An antibody aimed at this site on a bacterial Roadblock/LAMTOR2 domain-containing protein has two kinds of chemistry to deal with. Hydrophobic side chains from helices and strands sit beside an acidic loop and the end of the chain. Covering the hydrophobic part is usually favorable, but taking water away from a carboxylate is costly unless something replaces it.

All the complexes here are computer models, and the binding outcomes are predicted from them, not measured.

Target sequence: MSFEEILQSIVDDCGGGCGAALMGLDGVAIATASPSVGIAADDPLEGDVTNAGIEFGRILVEMTKASDSLGTGPLREAVISLARVTLIFHGVDEELILALALRPDGNLGKARYLIRRNLPGIRAEL

Starting Fv: VH: EVQLVQSGAEVKKPGESLKISCKGSGYKVNTGSIGWVRQMPGKGLEWMGIIYLTIDYTRYSPSFQGQVTISADKSITTAYLQWSSLKASDTAMYYCARRIFLGTTGVFLLWGQGTLVTVSS VL: DIVMTQTPLSSPVTLGQPASISCRSSQSLLNSEGDEALSWLQQRPGQPPRLLIYEASNRASGVPDRFSGSGAGTDFTLKISRVEAEDVGVYYCMQTYQRPYTFGGGTKVEIK

Computed backbone of the complex, before any changes:
Amino acid sequence: MSFEEILQSIVDDCGGGCGAALMGLDGVAIATASPSVGIAADDPLEGDVTNAGIEFGRILVEMTKASDSLGTGPLREAVISLARVTLIFHGVDEELILALALRPDGNLGKARYLIRRNLPGIRAEL
Amino acid sequence: EVQLVQSGAEVKKPGESLKISCKGSGYKVNTGSIGWVRQMPGKGLEWMGIIYLTIDYTRYSPSFQGQVTISADKSITTAYLQWSSLKASDTAMYYCARRIFLGTTGVFLLWGQGTLVTVSS
Amino acid sequence: DIVMTQTPLSSPVTLGQPASISCRSSQSLLNSEGDEALSWLQQRPGQPPRLLIYEASNRASGVPDRFSGSGAGTDFTLKISRVEAEDVGVYYCMQTYQRPYTFGGGTKVEIK
């Protein structure tokens, strides 16, 4: 199963998925997926979470620096709830993150579960 | 059984190019990542860089960035380490190693037999 | 870069006696999942490195139980309970907590 297929399954199976990406903290997108049913007209990211990953990637780096200063270890997961989208960033390995965008009314709990359920499969391919 | 088989020893002159190989054989060798490690004569181990085979994603140790090129041919499950212009200081044993996730950490589990590179005038 | 410091540099041991090797990292190797990103490698004379221990204390498949790893945070230990002739070689600790991955300087185990 390709990375795109895994991302596609997460986006389609979580409630309210808008897009997903496997990407580096340096902004390089490795794989992306958008909803199979089509991009919602009110999706502020237009099905493409990579720009959010680039913009928030700088913030994630700063969060990691803050955690290092405190001795609390690397960032595992960040959930960012915004007025028009919820973003989930999850560490895959020391180089890569998984980014997922949800509608504000999306099922965050199911989304986090699907990400964690698929991490072993993603890591096995890396 | 999964194995990594490296190309044979090389004797080169300064300024020559070189590309050495690390071929995987056995089940599922075409996935995961391959790291390259240098061992200078009588010295310890130094990590040079890594390539993620499934996504063609390469990263280097800062000490080796710009000094070597790491690449792969996934169709024959082979990773490469390449110099455009060898120096005498490149004389060393070079190992490839396959990284896999055991639990939550990446671990260099499987090692090639090594390729001795000798660069002398 | 994470500096890995091994002691001793050389460990001559009488056959059948224990050996103990220390590795200290310049920062904690505890990852975001609560596991230690610390491995131990064995390099027998003329051979490539071989994984012995991963995540500080887990033996790799096929590694005899006379090898054990312990430690956490910044201080780690590899023990060989009864050294055998085949255990001669150089032992390295390695961190995979962050790039660049780094090794200790090595400890030579030899039979006296």
């Amino acid at each position: 199963m390709s990375f795109e297929e895994i991302l596609q399954s997460i986006v389609d199976d979580c409630g309210g998925g808008c897009g997903a990406a496997l990407m580096g903290l340096d902004g390089v997108a490795i794989a992306t997926a958008s909803p199979s049913v089509g991009i919602a007209a009110d999706d502020p990211l237009e099905g493409d979470v990579t720009n959010a990953g680039i913009e928030f990637g700088r913030i994630l780096v700063e969060m990691t620096k803050a955690s290092d200063s405190l001795g609390t270890g690397p960032l595992r997961e960040a959930v960012i709830s915004l007025a028009r989208v919820t973003l989930i960033f999850h560490g895959v390995d020391e180089e890569l993150i998984l980014a997922l965008a949800l509608r504000p009314d999306g099922n965050l709990g199911k989304a986090r579960y699907l990400i964690r359920r698929n991490l072993p499969g993603i890591r096995a391919e890396l | 059984e999964v194995q990594l088989v490296q190309s044979g020893a090389e004797v080169k002159k300064p300024g020559e190019s070189l590309k050495i190989s690390c071929k995987g054989s056995g089940y599922k060798v075409n996935t995961g990542s391959i790291g390259w490690v240098r061992q200078m004569p009588g010295k310890g181990l130094e990590w040079m860089g890594i390539i993620y085979l499934t996504i063609d994603y390469t990263r280097y140790s800062p000490s080796f960035q710009g000094q070597v090129t790491i690449s792969a041919d996934k169709s024959i499950t082979t990773a490469y380490l390449q110099w455009s212009s060898l120096k005498a200081s490149d004389t060393a044993m070079y190992y490839c190693a396959r990284r896999i996730f055991l639990g939550t950490t990446g671990v260099f589990l499987l090692w090639g037999q090594g390729t001795l590179v000798t660069v002398s005038s | 870069d994470i500096v890995m410091t091994q002691t001793p540099l050389s460990s001559p041991v009488t056959l059948g006696q224990p050996a103990s090797i220390s590795c200290r990292s310049s920062q904690s190797l505890l990852n975001s999942e609560g596991d230690e990103a610390l491995s131990w490698l064995q390099q027998r004379p003329g051979q490539p490195p071989r994984l012995l221990i991963y995540e500080a204390s887990n033996r790799a498949s096929g590694v005899p139980d006379r090898f054990s790893g312990s430690g956490a945070g910044t201080d780690f230990t590899l023990k060989i309970s009864r050294v055998e002739a085949e255990d001669v070689g150089v032992y390295y600790c390695m961190q995979t907590y962050q790039r660049p991955y780094t090794f200790g300087g090595g400890t030579k185990v030899e039979i006296k």

Numbering runs sequentially along each chain, not by an antibody scheme. Antibody residues are marked heavy or light, and all others belong to the target. At the start, CDR-H2 lies over Phe3, Ile30 and Leu96, CDR-H3 and CDR-L3 meet the acidic run of Asp93, Glu94 and Glu95, and CDR-L1 rests against Pro74 and Arg76. Each variant is built on the best design so far, which I call the parent sequence.

The first variant is heavy S33L in CDR-H1, where the serine only grazes the target's last residue, Leu126. The mutant is predicted to bind about as well as the parent sequence. Leucine also just grazes Leu126, so its extra carbons apparently find little to cover. Heavy Tyr52 gains contact with Glu95 and Leu96, and heavy Tyr57 a hydrogen bond to Asp26, without net benefit. The serine stays.

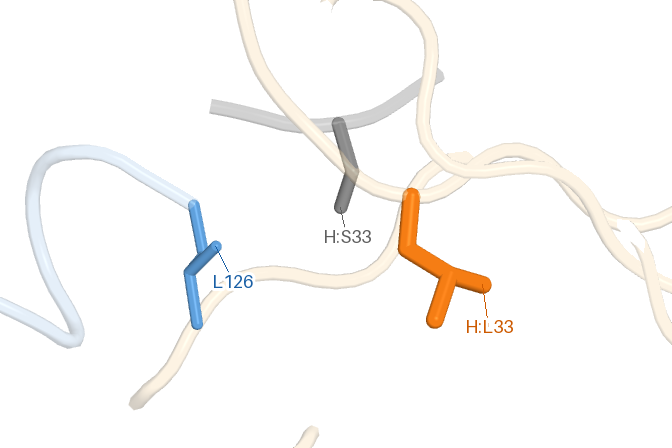
Heavy S33L beside Leu126, with the old side chain gray, the new one orange and the target blue. The close-ups each come from a single predicted structure, whose polar contacts are dashed; only those that persist from model to model count as bonds in the text.

Next, heavy S33I is paired with heavy Y52D. The serine sits at the edge of Leu126, while the CDR-H2 tyrosine lies against that leucine and hydrogen-bonds to Asp93. The affinity prediction is a steep decline from the parent sequence. No reliable bound arrangement emerges, so there are no new contacts to read. Repulsion between the new aspartate and Asp93 is plausible, but the isoleucine could contribute too. Both edits are dropped.

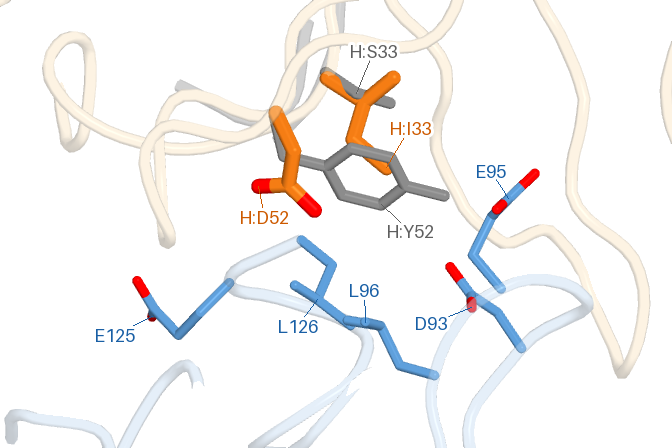
Heavy Y52D and S33I laid onto the earlier pose, with Asp93, Glu95, Leu96, Glu125 and Leu126.

Heavy R99Y and light Y101H both edit partners of the acidic loop. The arginine forms salt bridges with Asp93 and Glu94, and the tyrosine leans on Glu94 and hydrogen-bonds to it. Incorporating the pair is expected to reduce affinity sharply. Again the model cannot place the antibody with confidence. The likely cost is poorer compensation of the loop's charge, though neither edit can be singled out, and neither is kept.

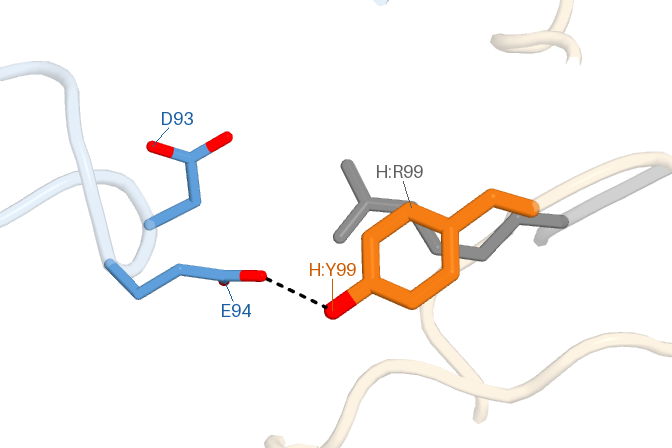
Heavy R99Y with target Asp93 and Glu94.

Heavy Y57M replaces a CDR-H2 ring that rests on Ile30 and Leu96. In the model, this seems to help binding. Yet methionine merely brushes Glu95, and heavy Tyr52 loses its hydrogen bond to Asp93, so the contacts do not explain the gain. This variant becomes the parent sequence.

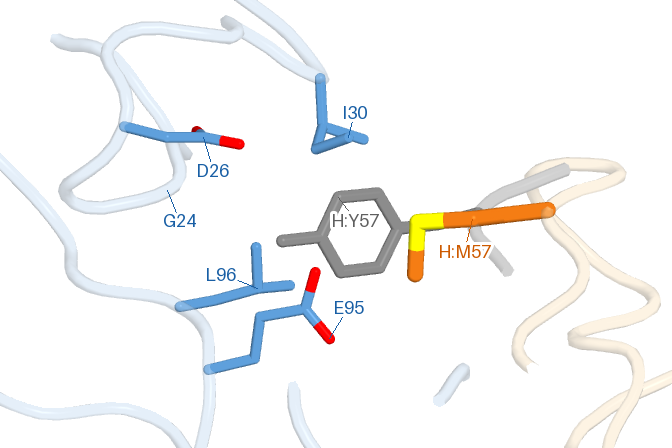
Heavy Y57M among Gly24, Asp26, Ile30, Glu95 and Leu96.

Light R99Y edits a CDR-L3 arginine that now lies along Glu94 and pairs with the charges of both Glu94 and Glu95. By prediction, the mutant should bind less avidly than the parent sequence. Tyrosine touches both glutamates but cannot form salt bridges, and a new one between light Glu33 and Arg116 apparently fails to compensate. Charge seems to matter here, and the arginine stays.

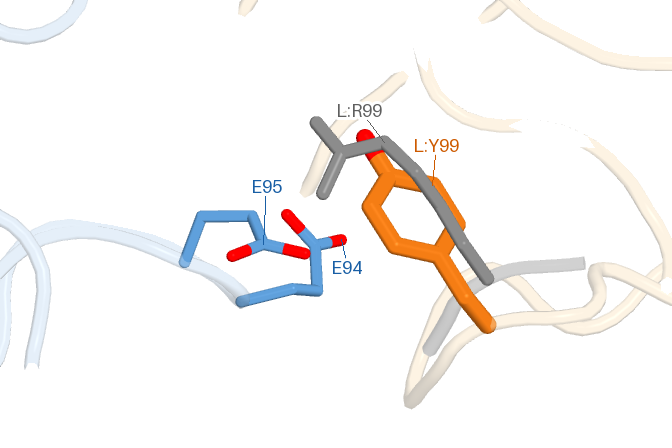
Light R99Y next to Glu94 and Glu95.

Heavy G32Y comes with light N31T. The glycine skims Ala124, Glu125 and Leu126, and the asparagine just reaches Pro74. Predicted affinity falls far below that of the parent sequence. The tyrosine retains only a faint contact with Leu126, while the threonine meets Pro74 much as before. Glycine may allow a close approach or a backbone shape that tyrosine cannot, but the contacts reveal little and the edits are not separated. Both are discarded.

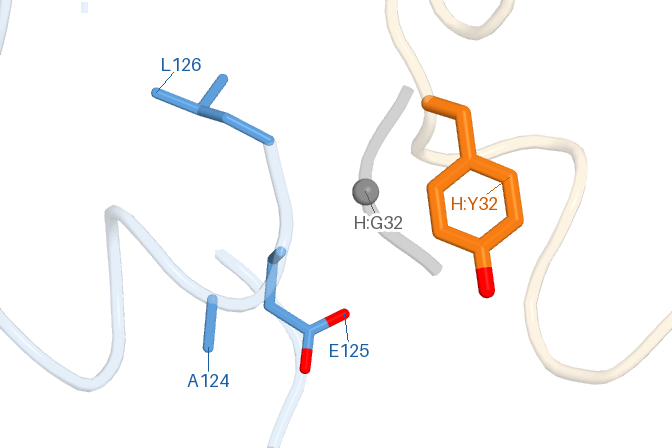
Heavy G32Y with Ala124, Glu125 and Leu126.

Another variant combines heavy T31S, at a threonine pressed against Glu125, with light Y97R, at a tyrosine now only loosely touching Pro74 and Glu94. Incorporating them is predicted to boost affinity. The serine eases away from Glu125, and the arginine keeps the same loose contacts. Extra positive charge near the acidic loop could help even without a salt bridge, although either edit may be responsible. Both enter the parent sequence.

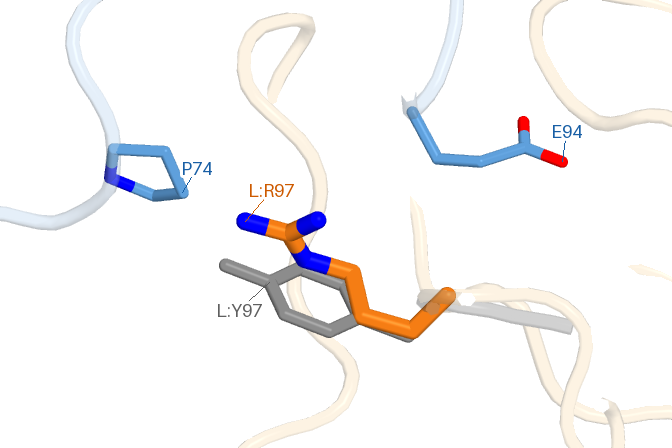
Light Y97R with Pro74 and Glu94.

Heavy K28E and heavy S33Y both fall in CDR-H1. In the current parent sequence, the lysine forms a salt bridge with Glu125 and the serine hydrogen-bonds to the Leu126 backbone. This pair seems to hurt modeled binding badly. The glutamate has no lasting partner, and the tyrosine lies on Leu126 without the hydrogen bond. CDR-H2 rearranges too: heavy Thr54 and heavy Ile55 leave Phe3, and the threonine loses its bond to the Glu125 backbone, although heavy Tyr52, heavy Met57 and heavy Arg59 gain contacts. Charge reversal and added bulk may together unsettle the hold on the target's tail. Neither is kept.

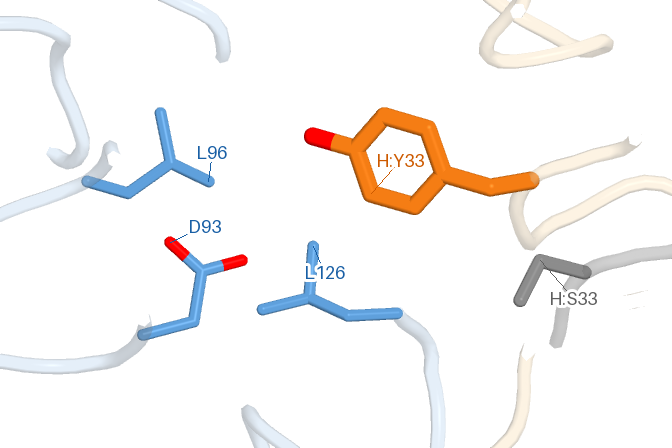
Heavy S33Y near Asp93, Leu96 and Leu126.

In CDR-H2, heavy T54H is combined with heavy R59Y. The threonine touches Phe3 and hydrogen-bonds to both the backbone and side chain of Glu125, while the arginine pairs with Glu95. The mutant is expected to bind less tightly than the parent sequence. Histidine contacts Ser2, Phe3 and Glu125 and keeps the side-chain hydrogen bond, but not the backbone one. The tyrosine finds no stable contact, while light Leu30 settles against Pro74. Losing the salt bridge, the backbone bond or both probably outweighs the added packing, and the pair is dropped.

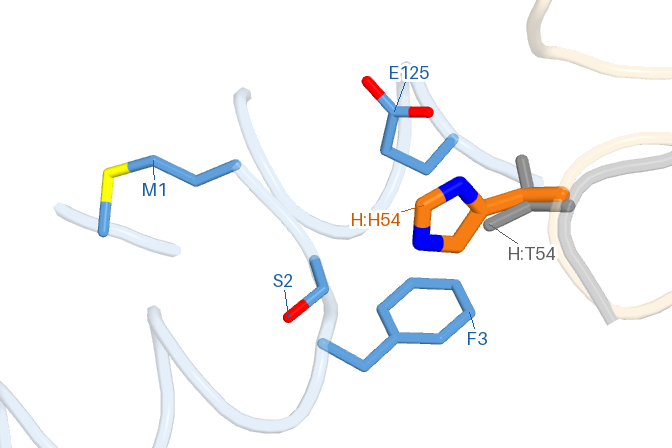
Heavy T54H with Met1, Ser2, Phe3 and Glu125.

Heavy M57W puts a large ring where methionine now just reaches Ile30. The affinity prediction shows no real departure from the parent sequence. Tryptophan does lie against Glu95 and Leu96, but in these surroundings the added contact may only repay the cost of fitting it in. The parent sequence is unchanged.

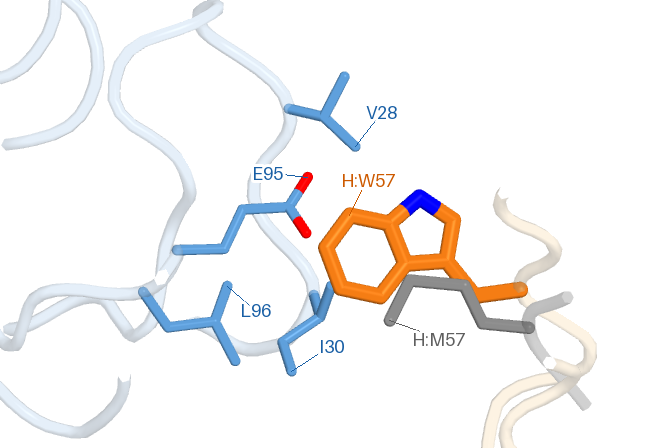
Heavy M57W with Val28, Ile30, Glu95 and Leu96.

Heavy R99Y returns, this time with heavy S31G. The arginine bridges to Asp93 and Glu94 and hydrogen-bonds to the Leu126 backbone, whereas the serine hardly meets Glu125. Incorporating both is predicted to reduce affinity. Neither new residue holds a contact with the target, and heavy Thr54 slips off Phe3. Both variants lacking this arginine fare poorly, which suggests that its charge matters, though it is never edited alone. These edits are left behind.

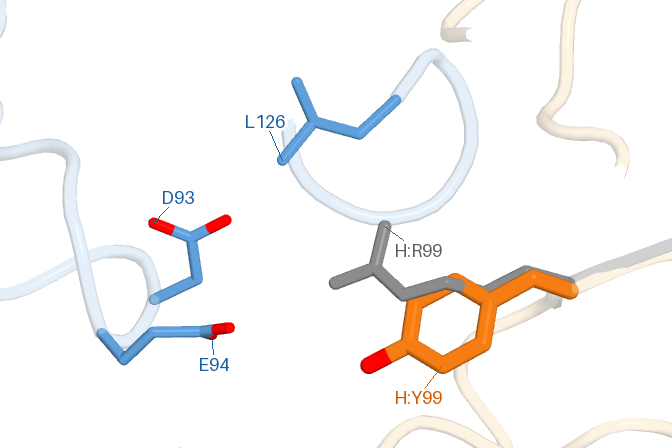
Heavy R99Y with Asp93, Glu94 and Leu126.

Heavy S31N and light L30I alter residues in glancing contact, the serine with Glu125 and the leucine with Gly73 and Pro74. As modeled, the pair seems binding-neutral. Asparagine and isoleucine stay just within reach of Glu125 and Pro74 respectively, while heavy Thr54 loses its packing against Phe3 and light Ser32 against Pro74. These rim positions appear to tolerate modest changes, but neither edit is adopted.

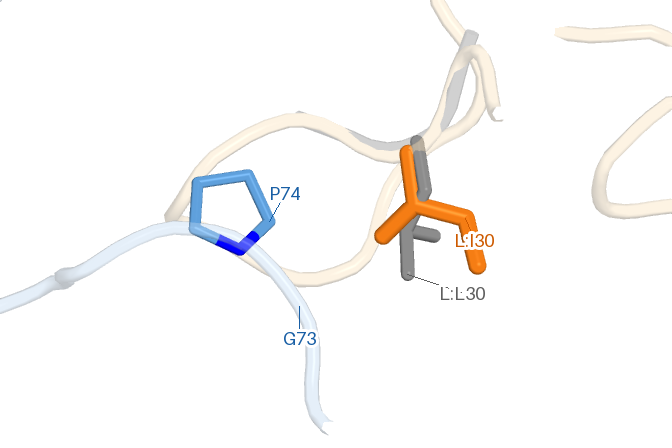
Light L30I beside Gly73 and Pro74.

Heavy S33D and heavy T54I replace two hydroxyl-bearing residues: the serine bonded to the Leu126 backbone, and the threonine that touches Phe3 and bonds to Glu125. The mutant is predicted to bind far less avidly than the parent sequence. Isoleucine covers Phe3 and Ile30 but makes no hydrogen bonds, and the aspartate lands close to Asp93. Heavy Ile55 loses Phe3 and heavy Arg99 its bond to Leu126, while heavy Tyr52 and heavy Met57 gain contacts on the acidic loop. Charge repulsion and lost bonds to the tail are both likely costs. Neither edit carries forward.

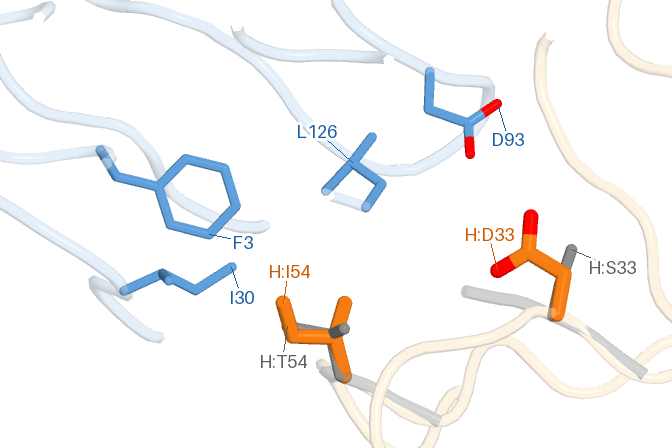
Heavy T54I and S33D, with the old binder laid onto the new pose, near Phe3, Ile30, Asp93 and Leu126.

Heavy Y52I is tried together with heavy M57W. The tyrosine rests on Leu126, and the methionine grazes Ile30. Predicted affinity improves over the parent sequence. Isoleucine keeps the Leu126 contact, and tryptophan now spreads across Val28, Ile30, Glu95 and Leu96. Heavy Thr54 gains packing against Glu125 and heavy Thr104 against Arg123, although heavy Arg99 gives up its salt bridge to Asp93. Since M57W alone is neutral, Y52I makes the difference in this background, perhaps because a smaller neighbor lets the indole settle onto the hydrophobic patch. Whether it would help without the tryptophan is untested. Both join the parent sequence.

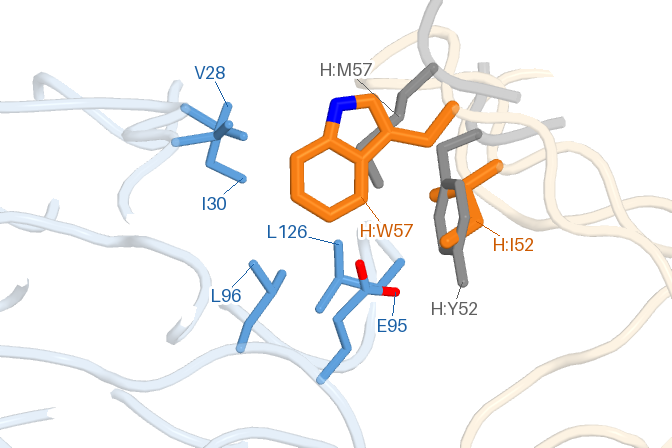
Heavy M57W and Y52I with Val28, Ile30, Glu95, Leu96 and Leu126.

Light S32Y enlarges a CDR-L1 serine that sits against Pro74 and Arg76, with a backbone hydrogen bond to the latter. Incorporating it is expected to reduce affinity. Tyrosine keeps those contacts, reaches Gly91, Val92 and Asp93, and hydrogen-bonds to Arg123 and the backbones of Val92 and Asp93. Meanwhile, heavy Trp57 loses Val28. The local contacts do not explain the decline, though the ring may shift the antibody at the heavy chain's expense. The serine stays.

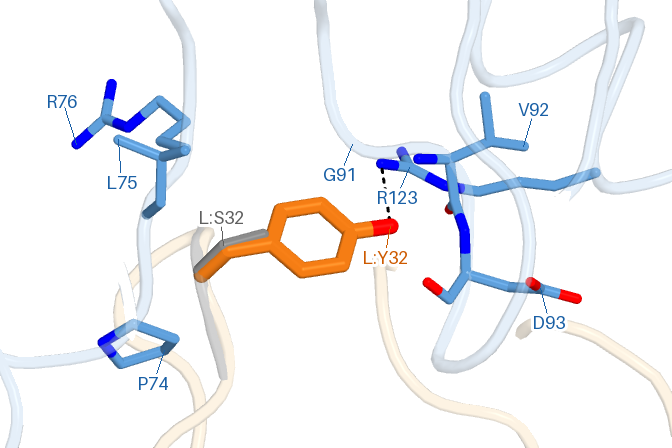
Light S32Y among Pro74, Leu75, Arg76, Gly91, Val92, Asp93 and Arg123.

The best design overall carries heavy T31S, Y52I and Y57W plus light Y97R. It is predicted to bind far better than the starting Fv, and its interface is modeled with confidence.

Final Fv: VH: EVQLVQSGAEVKKPGESLKISCKGSGYKVNSGSIGWVRQMPGKGLEWMGIIILTIDWTRYSPSFQGQVTISADKSITTAYLQWSSLKASDTAMYYCARRIFLGTTGVFLLWGQGTLVTVSS VL: DIVMTQTPLSSPVTLGQPASISCRSSQSLLNSEGDEALSWLQQRPGQPPRLLIYEASNRASGVPDRFSGSGAGTDFTLKISRVEAEDVGVYYCMQTRQRPYTFGGGTKVEIK

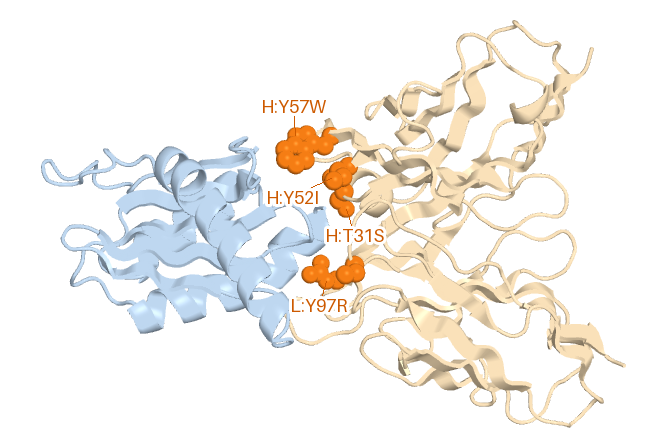
The whole final complex, with the target pale blue, the antibody pale orange and side chains that differ from the start as orange spheres.

For this target, the predictions favor positive charge and hydrogen-bond donors around the acidic loop. Heavy Arg99, heavy Arg59 and light Arg99 pair with Glu94, Glu95 or both, light Tyr101 bonds to Glu94, and light Arg97 sits nearby on Pro74. Negative charge has a place where light Glu33 meets Arg76 and Arg123. The hydrophobic surface suits nonpolar side chains that fit together: heavy Ile52 on Leu126, heavy Ile55 on Phe3 and Ile30, and heavy Trp57 over Val28, Ile30 and Leu96, with heavy Phe101 covering Arg123 and Leu126. At the target's tail, the small polar heavy Ser33 and heavy Thr54 bond to exposed backbone.

The predictions argue against acidic residues near Asp93 or Glu125, against trading the salt-bridging arginines for tyrosine, and against large rings at heavy 32, heavy 33 or light 32, though several of these warnings rest on paired edits. They favor added hydrophobic contact where the neighbors leave room for it and the glutamates of the loop and the backbone of the tail keep their partners.